Client: An arginine on the strands of my target, a DNA/RNA non-specific endonuclease from Bacillus, pairs with glutamates from both helices of a 63-residue minibinder.

Target: ESGGVKGTGETSNAVDDVVKDGSHFSDEFKLKPNVKYETNGYLYQKDELGRIERAFGELTLERGERNSKHQLAAGEEDRVKAPSTQGDHGGHLIGTQFNGSPLIDNIVAMNGNVNVSAYKKLESAWTKALRREKEVFVDIRPRYSGTSIRPDSFAISYKINGIEKVKILKNVYGG

Starting binder: METLEEKYQRLAELFAEEGRLEGELQEAAGAGDKERQAEVLAQISAVNAEEYRTFREAVDLMD

Predicted structure:
């Protein structure tokens, strides 16, 4: 499990308080930069631009809530708008079937095809492993170019009963 | 000359090493050992640099 990072003074990257009370939001649809937080049992890290750079933890099967306002808000100016799966969805980093947060603290602009195909395929494999009572850990790292708040790709590490695998998905149709 | 699968394997190894180092950092911080914290942070930085290079190389191999 990742340790906390202290964001104060000369002891940078020392163990830090993980925000658990919702104060990682600066507004309903905006997140504070350089914050580590825990939501619904999952840990997240954000970069200096307030973008989610890591979502990780042990998955459990528990259906959570959805929030359409937060799904629509993801990526805002950098969101790709196109019909159906050619454009972006509000993609959950930790899926709803794993009780991932329904809020923008767990949602990014994700190409619709990736969301319903490649990303869903991984989630299905994790669901099957959990139904067979295997332990599943994930470490999902959206990657960005420049100052865009839309990820250009995802580096996804997952461990099923101790066997670790990595997959990279480009955040484009067919990715 | 490395394949995409070999890049994935290397990334898996680097992520595992990062996780181990993060555990060491948490222990050093709990003990108030600032010298050890600095040592572990340098090691994490080196691992992250290699992760970035490996990731970029992997993306370049993806058609």
């Amino acid at each position: 499990e990742s340790g906390g990072v202290k964001g104060t003074g000369e002891t940078s990257n020392a163990v830090d308080d993980v925000v658990k009370d919702g104060s990682h939001f600066s507004d309903e649809f905006k997140l504070k930069p350089n914050v580590k937080y825990e939501t619904n049992g999952y840990l997240y890290q954000k970069d200096e631009l307030g973008r989610i750079e890591r979502a990780f933890g042990e998955l459990t099967l528990e259906r959570g809530e959805r929030n359409s306002k937060h799904q629509l808000a993801a990526g805002e100016e950098d969101r790709v708008k196109a019909p159906s799966t050619q454009g972006d969805h509000g993609g959950h980093l930790i899926g709803t079937q794993f009780n991932g947060s329904p809020l923008i603290d767990n949602i990014v602009a994700m190409n619709g095809n990736v969301n319903v195909s490649a990303y869903k395929k991984l989630e299905s494999a994790w669901t099957k492993a959990l139904r067979r009572e295997k332990e599943v850990f994930v470490d999902i790292r959206p990657r960005y170019s420049g100052t865009s708040i839309r990820p250009d790709s995802f580096a996804i590490s997952y461990k099923i009963n101790g066997i670790e695998k990595v997959k990279i998905l480009k955040n484009v149709y067919g990715g | 000359m490395e394949t995409l699968e070999e890049k994935y394997q290397r990334l898996a190894e680097l992520f595992a090493e990062e996780g181990r180092l993060e555990g060491e950092l948490q222990e050093a911080a709990g003990a108030g050992d600032k010298e050890r914290q600095a040592e572990v942070l340098a090691q994490i930085s080196a691992v992250n640099a290699e992760e970035y290079r490996t990731f970029r190389e992997a993306v370049d191999l993806m058609d």

Consultant: That is target Arg141, and its binder partners are Glu18 and Glu51. Every structure and outcome here is computed, not measured. Mutations are made to the baseline, the best binder so far.

Client: Predict the consequence of p.Tyr8Pro + p.Glu18Asp + p.Glu22Pro for target engagement.

Consultant: Probably weaker engagement. Binder Tyr8 lay against target Val166, Lys167 and Ile168, hydrogen-bonding to the Ile168 backbone, while the glutamates paired with target Arg141 and Arg54. No reliable pose emerges. Prolines may disrupt the first helix, but no mutation is isolated.

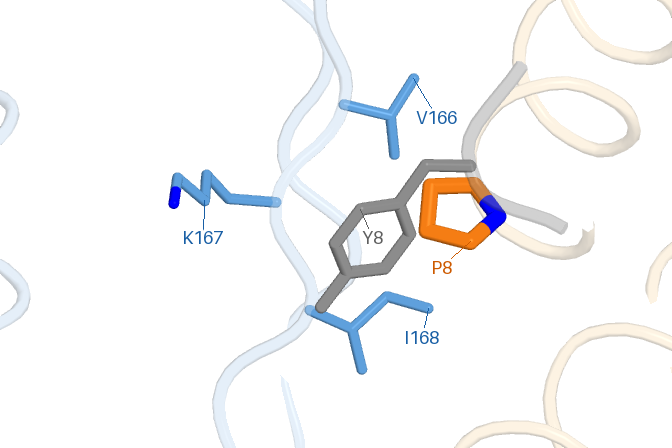
The site of p.Tyr8Pro, old side chain gray and new orange, with target Val166, Lys167 and Ile168 in blue. These views use one predicted model apiece and draw its polar contacts as dashes; only those that persist from model to model count as bonds in the text.

Client: True or false: with p.Glu51Tyr, the design no longer binds as well as the baseline.

Consultant: False; it is predicted to bind far better and becomes the baseline. This second-helix position gives up its salt bridge to target Arg141, instead resting on Ala155 and hydrogen-bonding to Ser157. A ring plausibly covers these small residues better. The pose also shifts: binder Phe15 leaves target Arg141 and Val166 for Phe137, Asp139 and Tyr158.

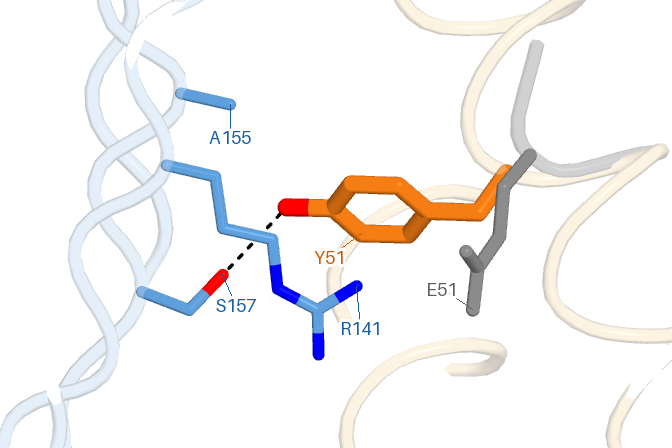
The site of p.Glu51Tyr, with target Arg141, Ala155 and Ser157.

Client: Briefly, what is the expected effect of p.Phe15Val?

Consultant: It is expected to diminish binding greatly. This first-helix ring touched target Phe137, Asp139, Ser157, Tyr158, Lys159 and Glu164. Valine probably cannot span that patch, and the binder's placement becomes uncertain.

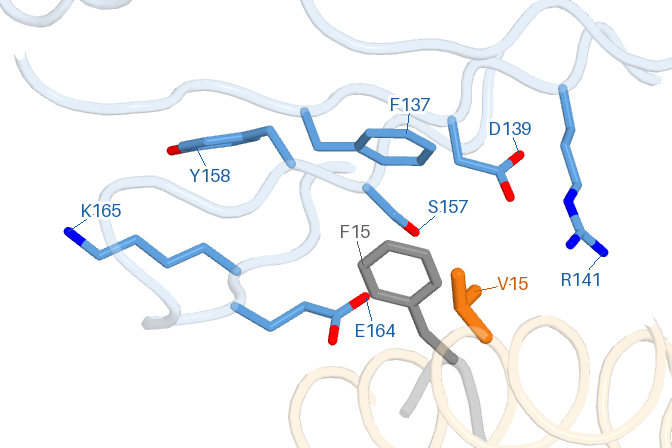
The site of p.Phe15Val, with target Phe137, Ser157 and Tyr158.

Client: Is binding preserved with p.Leu25Gln + p.Asn48Glu?

Consultant: No, predicted binding is much reduced, without a dependable pose. Binder Leu25 only grazed target Asn13, whereas binder Asn48 hydrogen-bonded to target Arg141. Glutamate might seem to suit arginine, so the contacts leave this unexplained.

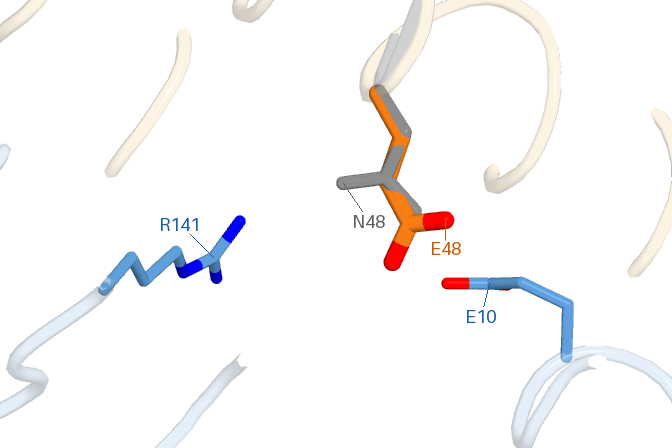
Mutation p.Asn48Glu overlaid on the baseline pose, with target Glu10 and Arg141.

Client: Classify p.Phe15Trp + p.Glu18Asp + p.Ser45Asp: enhancing, neutral or detrimental for affinity?

Consultant: Strongly detrimental, as modelled, with no clear placement. Tryptophan may overfill the phenylalanine's patch, and the shorter Asp18 may miss target Arg141. Binder Ser45 had no lasting contact. Their effects cannot be separated.

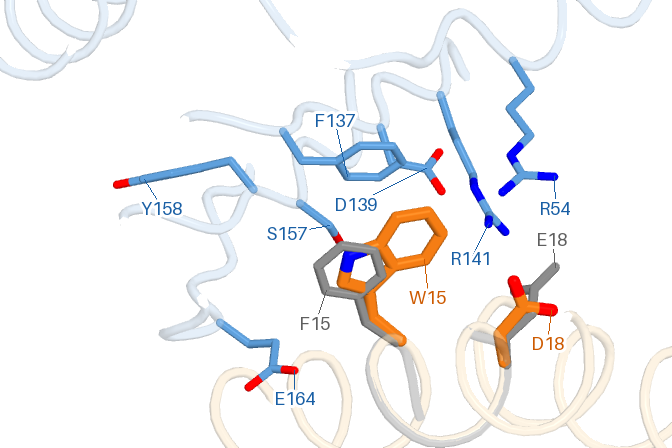
Mutations p.Phe15Trp + p.Glu18Asp overlaid on the baseline pose, with target Phe137, Arg141 and Tyr158.

Client: How would you characterise the impact of p.Tyr52Glu + p.Met62Glu on the bound state?

Consultant: It is predicted to be greatly destabilised, leaving the pose unresolved. Binder Tyr52 lay along target Arg141 and Arg143, hydrogen-bonding to the former. Met62, in the binder's tail, covered target Ile168 and Lys170. Complementary charge apparently cannot replace that packing.

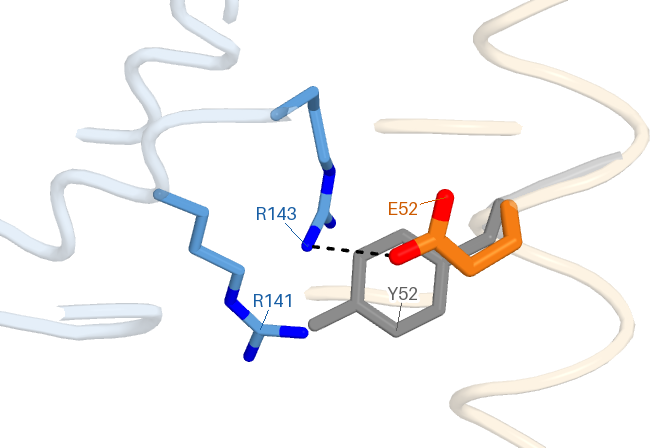
The site of p.Tyr52Glu, with target Arg141 and Arg143.

Client: Predict engagement with p.Leu11Tyr + p.Leu41Phe + p.Tyr52Phe.

Consultant: Probably much weaker, with no trustworthy pose. Binder Leu11 sat against target Val166 and Ile168, where tyrosine may be too bulky; binder Leu41 merely brushed target Asn13. Phe52 lacks the hydroxyl for bonding to target Arg141. Any of these could contribute.

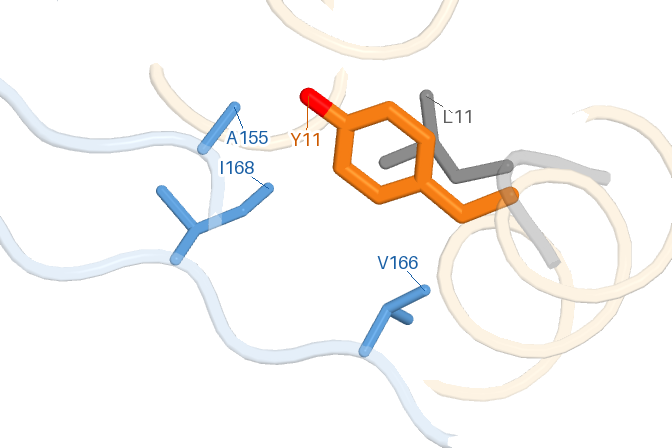
The site of p.Leu11Tyr, with target Ala155, Val166 and Ile168.

Client: True or false: p.Phe15Asp binds less well than the baseline.

Consultant: True, far less well by prediction, and it cannot be placed reliably. It removes the ring and would put negative charge near target Asp139 and Glu164, which probably repel it.

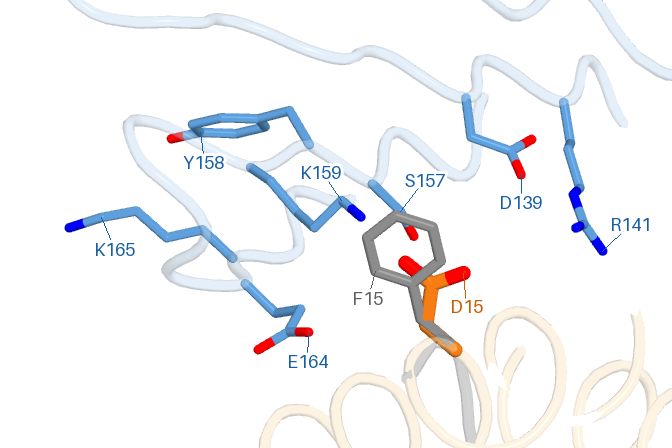
Mutation p.Phe15Asp overlaid on the baseline pose, with target Asp139, Ser157 and Glu164.

Client: What should I expect from p.Tyr8Gln + p.Ile44Leu?

Consultant: Expect diminished binding. Gln8 only skims target Val166, Lys167 and Ile168, losing tyrosine's packing and backbone hydrogen bond. That seems the likelier cause, since binder position 44 makes no steady contact either way.

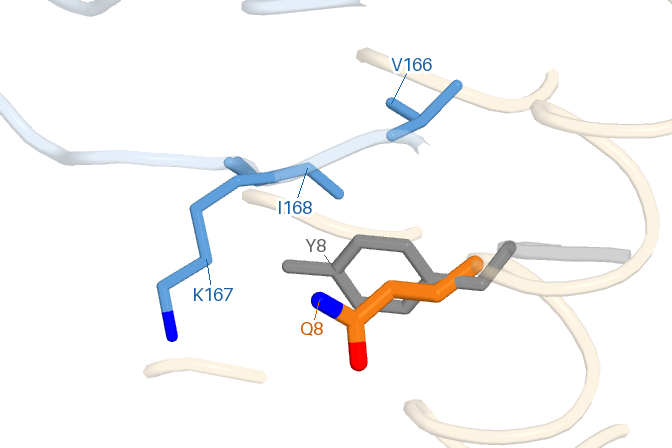
The site of p.Tyr8Gln, with target Val166, Lys167 and Ile168.

Client: Does binding survive p.Phe15Asp + p.Phe55Tyr + p.Asp63Gln?

Consultant: It is predicted to fall sharply, with no settled pose. Binder Phe55 covered target Arg143, Ser153, Phe154, Ala155 and Ile168, while binder Asp63 hardly reached target Lys170. Because p.Phe15Asp alone is so damaging, the other mutations cannot be judged.

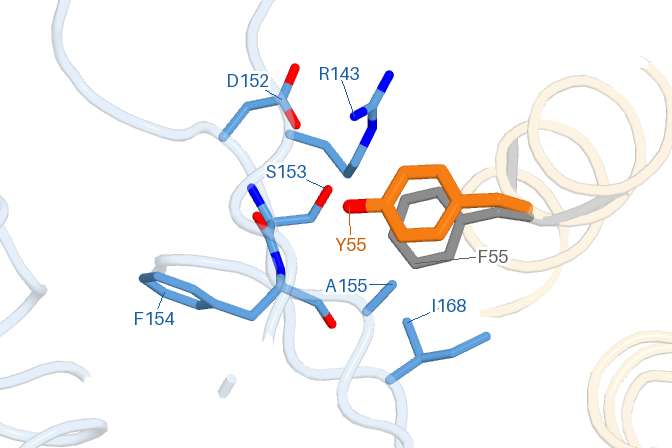
Mutation p.Phe55Tyr overlaid on the baseline pose, with target Arg143, Phe154 and Ile168.

Client: Is p.Leu11Met + p.Ala12Met enhancing, neutral or detrimental?

Consultant: Enhancing for predicted affinity, and both enter the baseline. Met11 keeps leucine's contacts with target Val166 and Ile168. Where alanine scarcely reached, Met12 lies against target Glu164, Lys165 and Val166. Its length plausibly fills a gap, though neither mutation is isolated.

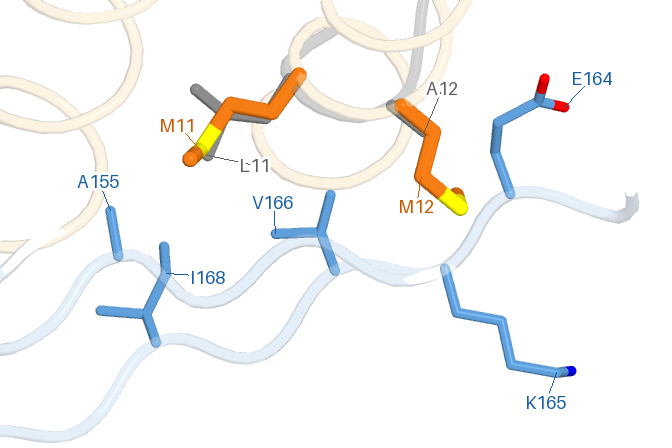
The sites of p.Leu11Met + p.Ala12Met, with target Glu164, Lys165, Val166 and Ile168.

Client: How does p.Ala16Arg + p.Tyr52Gly affect the bound state?

Consultant: The modelled complex is destabilised. Arg16 retains alanine's contact with target Glu164 and adds a salt bridge, but Gly52 abandons target Arg141 and Arg143. That loss, perhaps with a floppier helix, seems to outweigh the gain.

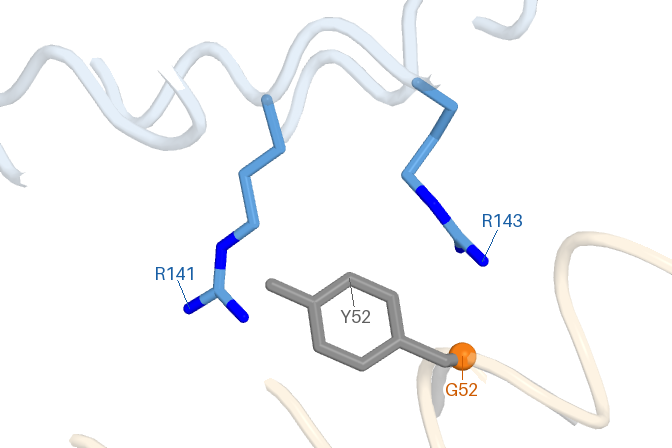
The site of p.Tyr52Gly, with target Arg141 and Arg143.

Client: What consequence do you predict for p.Tyr51Gln + p.Phe55Thr?

Consultant: Probably far weaker engagement, and the pose is indeterminate. Both binder rings covered target Ala155, with Tyr51 also bonding to target Ser157. Smaller polar side chains presumably leave that surface poorly covered.

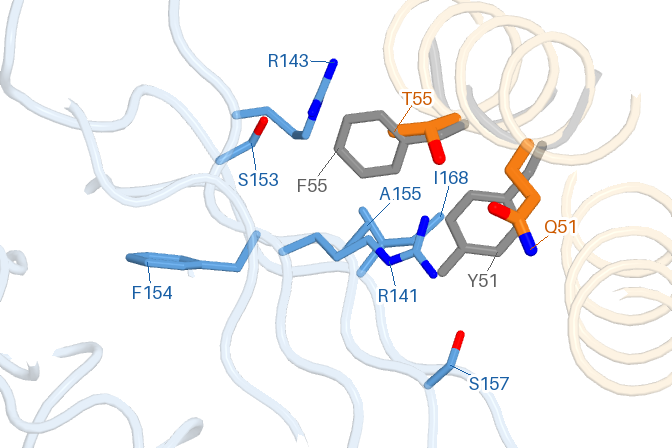
Mutations p.Tyr51Gln + p.Phe55Thr overlaid on the baseline pose, with target Ala155, Ser157 and Ile168.

Client: True or false: p.Glu18Met + p.Leu41Met + p.Asp60Glu weakens binding.

Consultant: False; predicted binding improves, making this the baseline. Met18 lies against target Arg141 in place of the salt bridge, Met41 loses leucine's contact with target Asn13, and position 60 still has no steady partner. Binder Arg56 gains a hydrogen bond to the target's Tyr144 backbone. Arginine offers packing surface as well as charge, which may suit Met18, but credit belongs to the set.

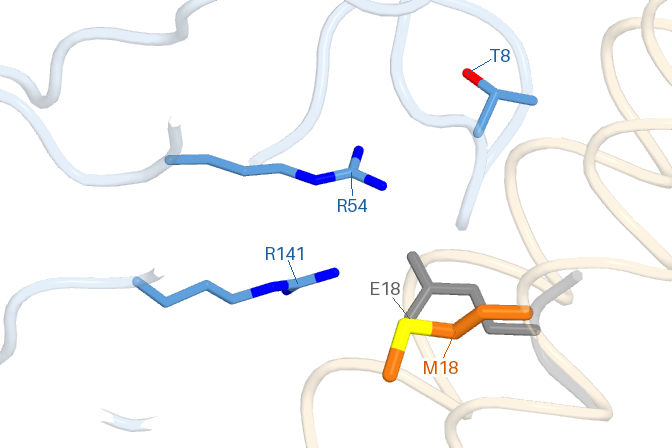
The site of p.Glu18Met, with target Arg54 and Arg141.

Client: In short, what is expected of p.Ala42Asn + p.Phe55Asp?

Consultant: Greatly diminished binding is expected, without a credible pose. Binder Ala42 had no persistent contact, so suspicion falls on replacing the ring over target Ala155 and Ile168 with a charge that is costly to bury.

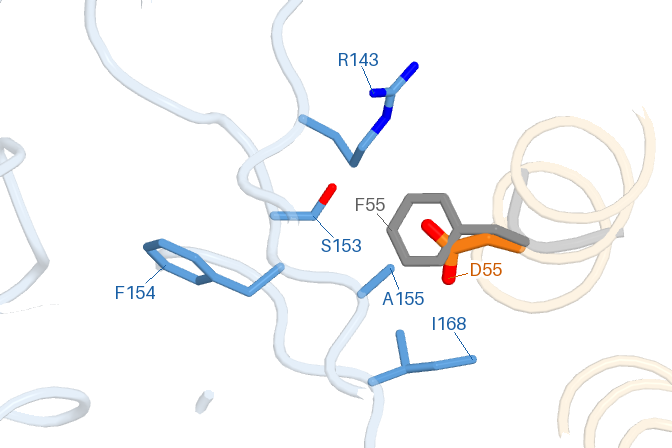
Mutation p.Phe55Asp overlaid on the baseline pose, with target Phe154, Ala155 and Ile168.

Client: Is binding preserved with p.Tyr52Gln + p.Phe55Thr + p.Met62Trp?

Consultant: No, computed binding drops steeply, and the pose shifts. Gln52 only grazes target Arg141 and Arg143. Thr55 keeps target Arg143 and Ala155 but loses Ser153, Phe154 and Ile168. Trp62 retains methionine's packing partners without the backbone hydrogen bond to target Lys170. These losses probably add up.

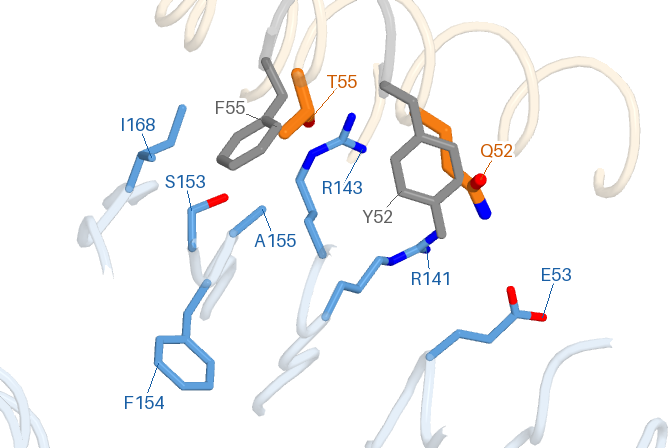
The sites of p.Tyr52Gln + p.Phe55Thr, with target Arg141, Arg143 and Ala155.

Client: How would you classify p.Phe15Ile?

Consultant: Strongly detrimental to predicted affinity. Of the ring's target partners, isoleucine keeps only Ser157, and binder Tyr51 and Met62 lose their hydrogen bonds. Hydrophobicity alone seems insufficient; phenylalanine's shape probably matters.

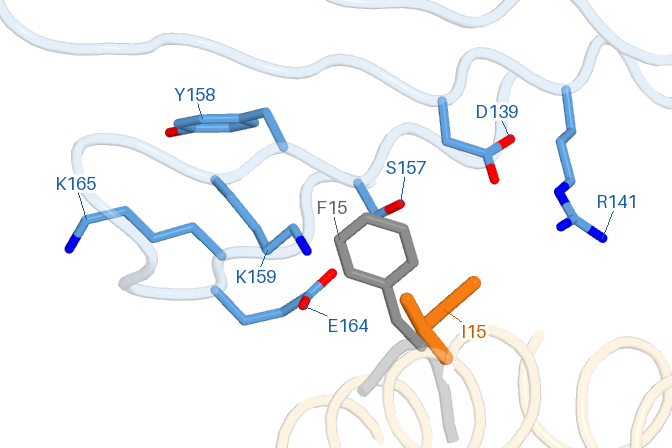
The site of p.Phe15Ile, with target Asp139, Ser157 and Tyr158.

Client: Which design is best overall?

Consultant: The one carrying p.Leu11Met + p.Ala12Met + p.Glu18Met + p.Leu41Met + p.Glu51Tyr + p.Asp60Glu. It is predicted to bind far better than the start, with a confidently modelled interface.

Final binder: METLEEKYQRMMELFAEMGRLEGELQEAAGAGDKERQAEVMAQISAVNAEYYRTFREAVELMD

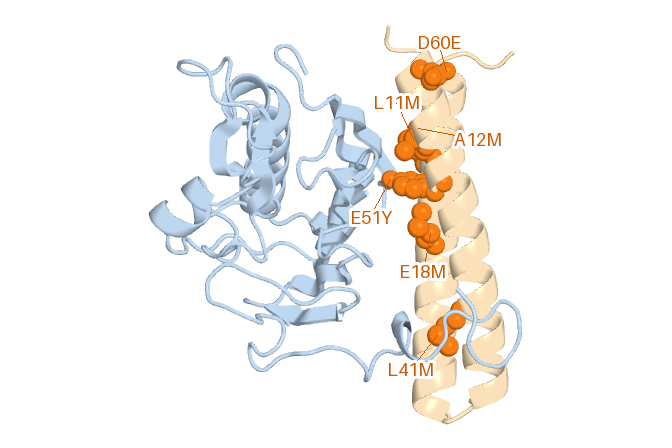
The final complex, target pale blue and binder pale orange, with side chains that differ from the start as orange spheres.

Client: What does this target want from a binder?

Consultant: The predictions favor aromatic rings laid across its strands. The clearest cases are binder Phe15, beside target Phe137 and Tyr158, and binder Tyr51, over target Ala155 and Ser157. Combined mutations also suggest keeping binder Tyr8, Phe55 and Met62 around target Ile168, and binder Tyr52 against target Arg141 and Arg143.

Flexible methionines at binder positions 11, 12 and 18 appear to suit the surrounding surface, while binder Glu22, Asn48 and Arg56 supply polar links. The predictions argue against first-helix prolines, shrinking or charging the interface rings, and assuming that a target arginine always wants an acidic partner.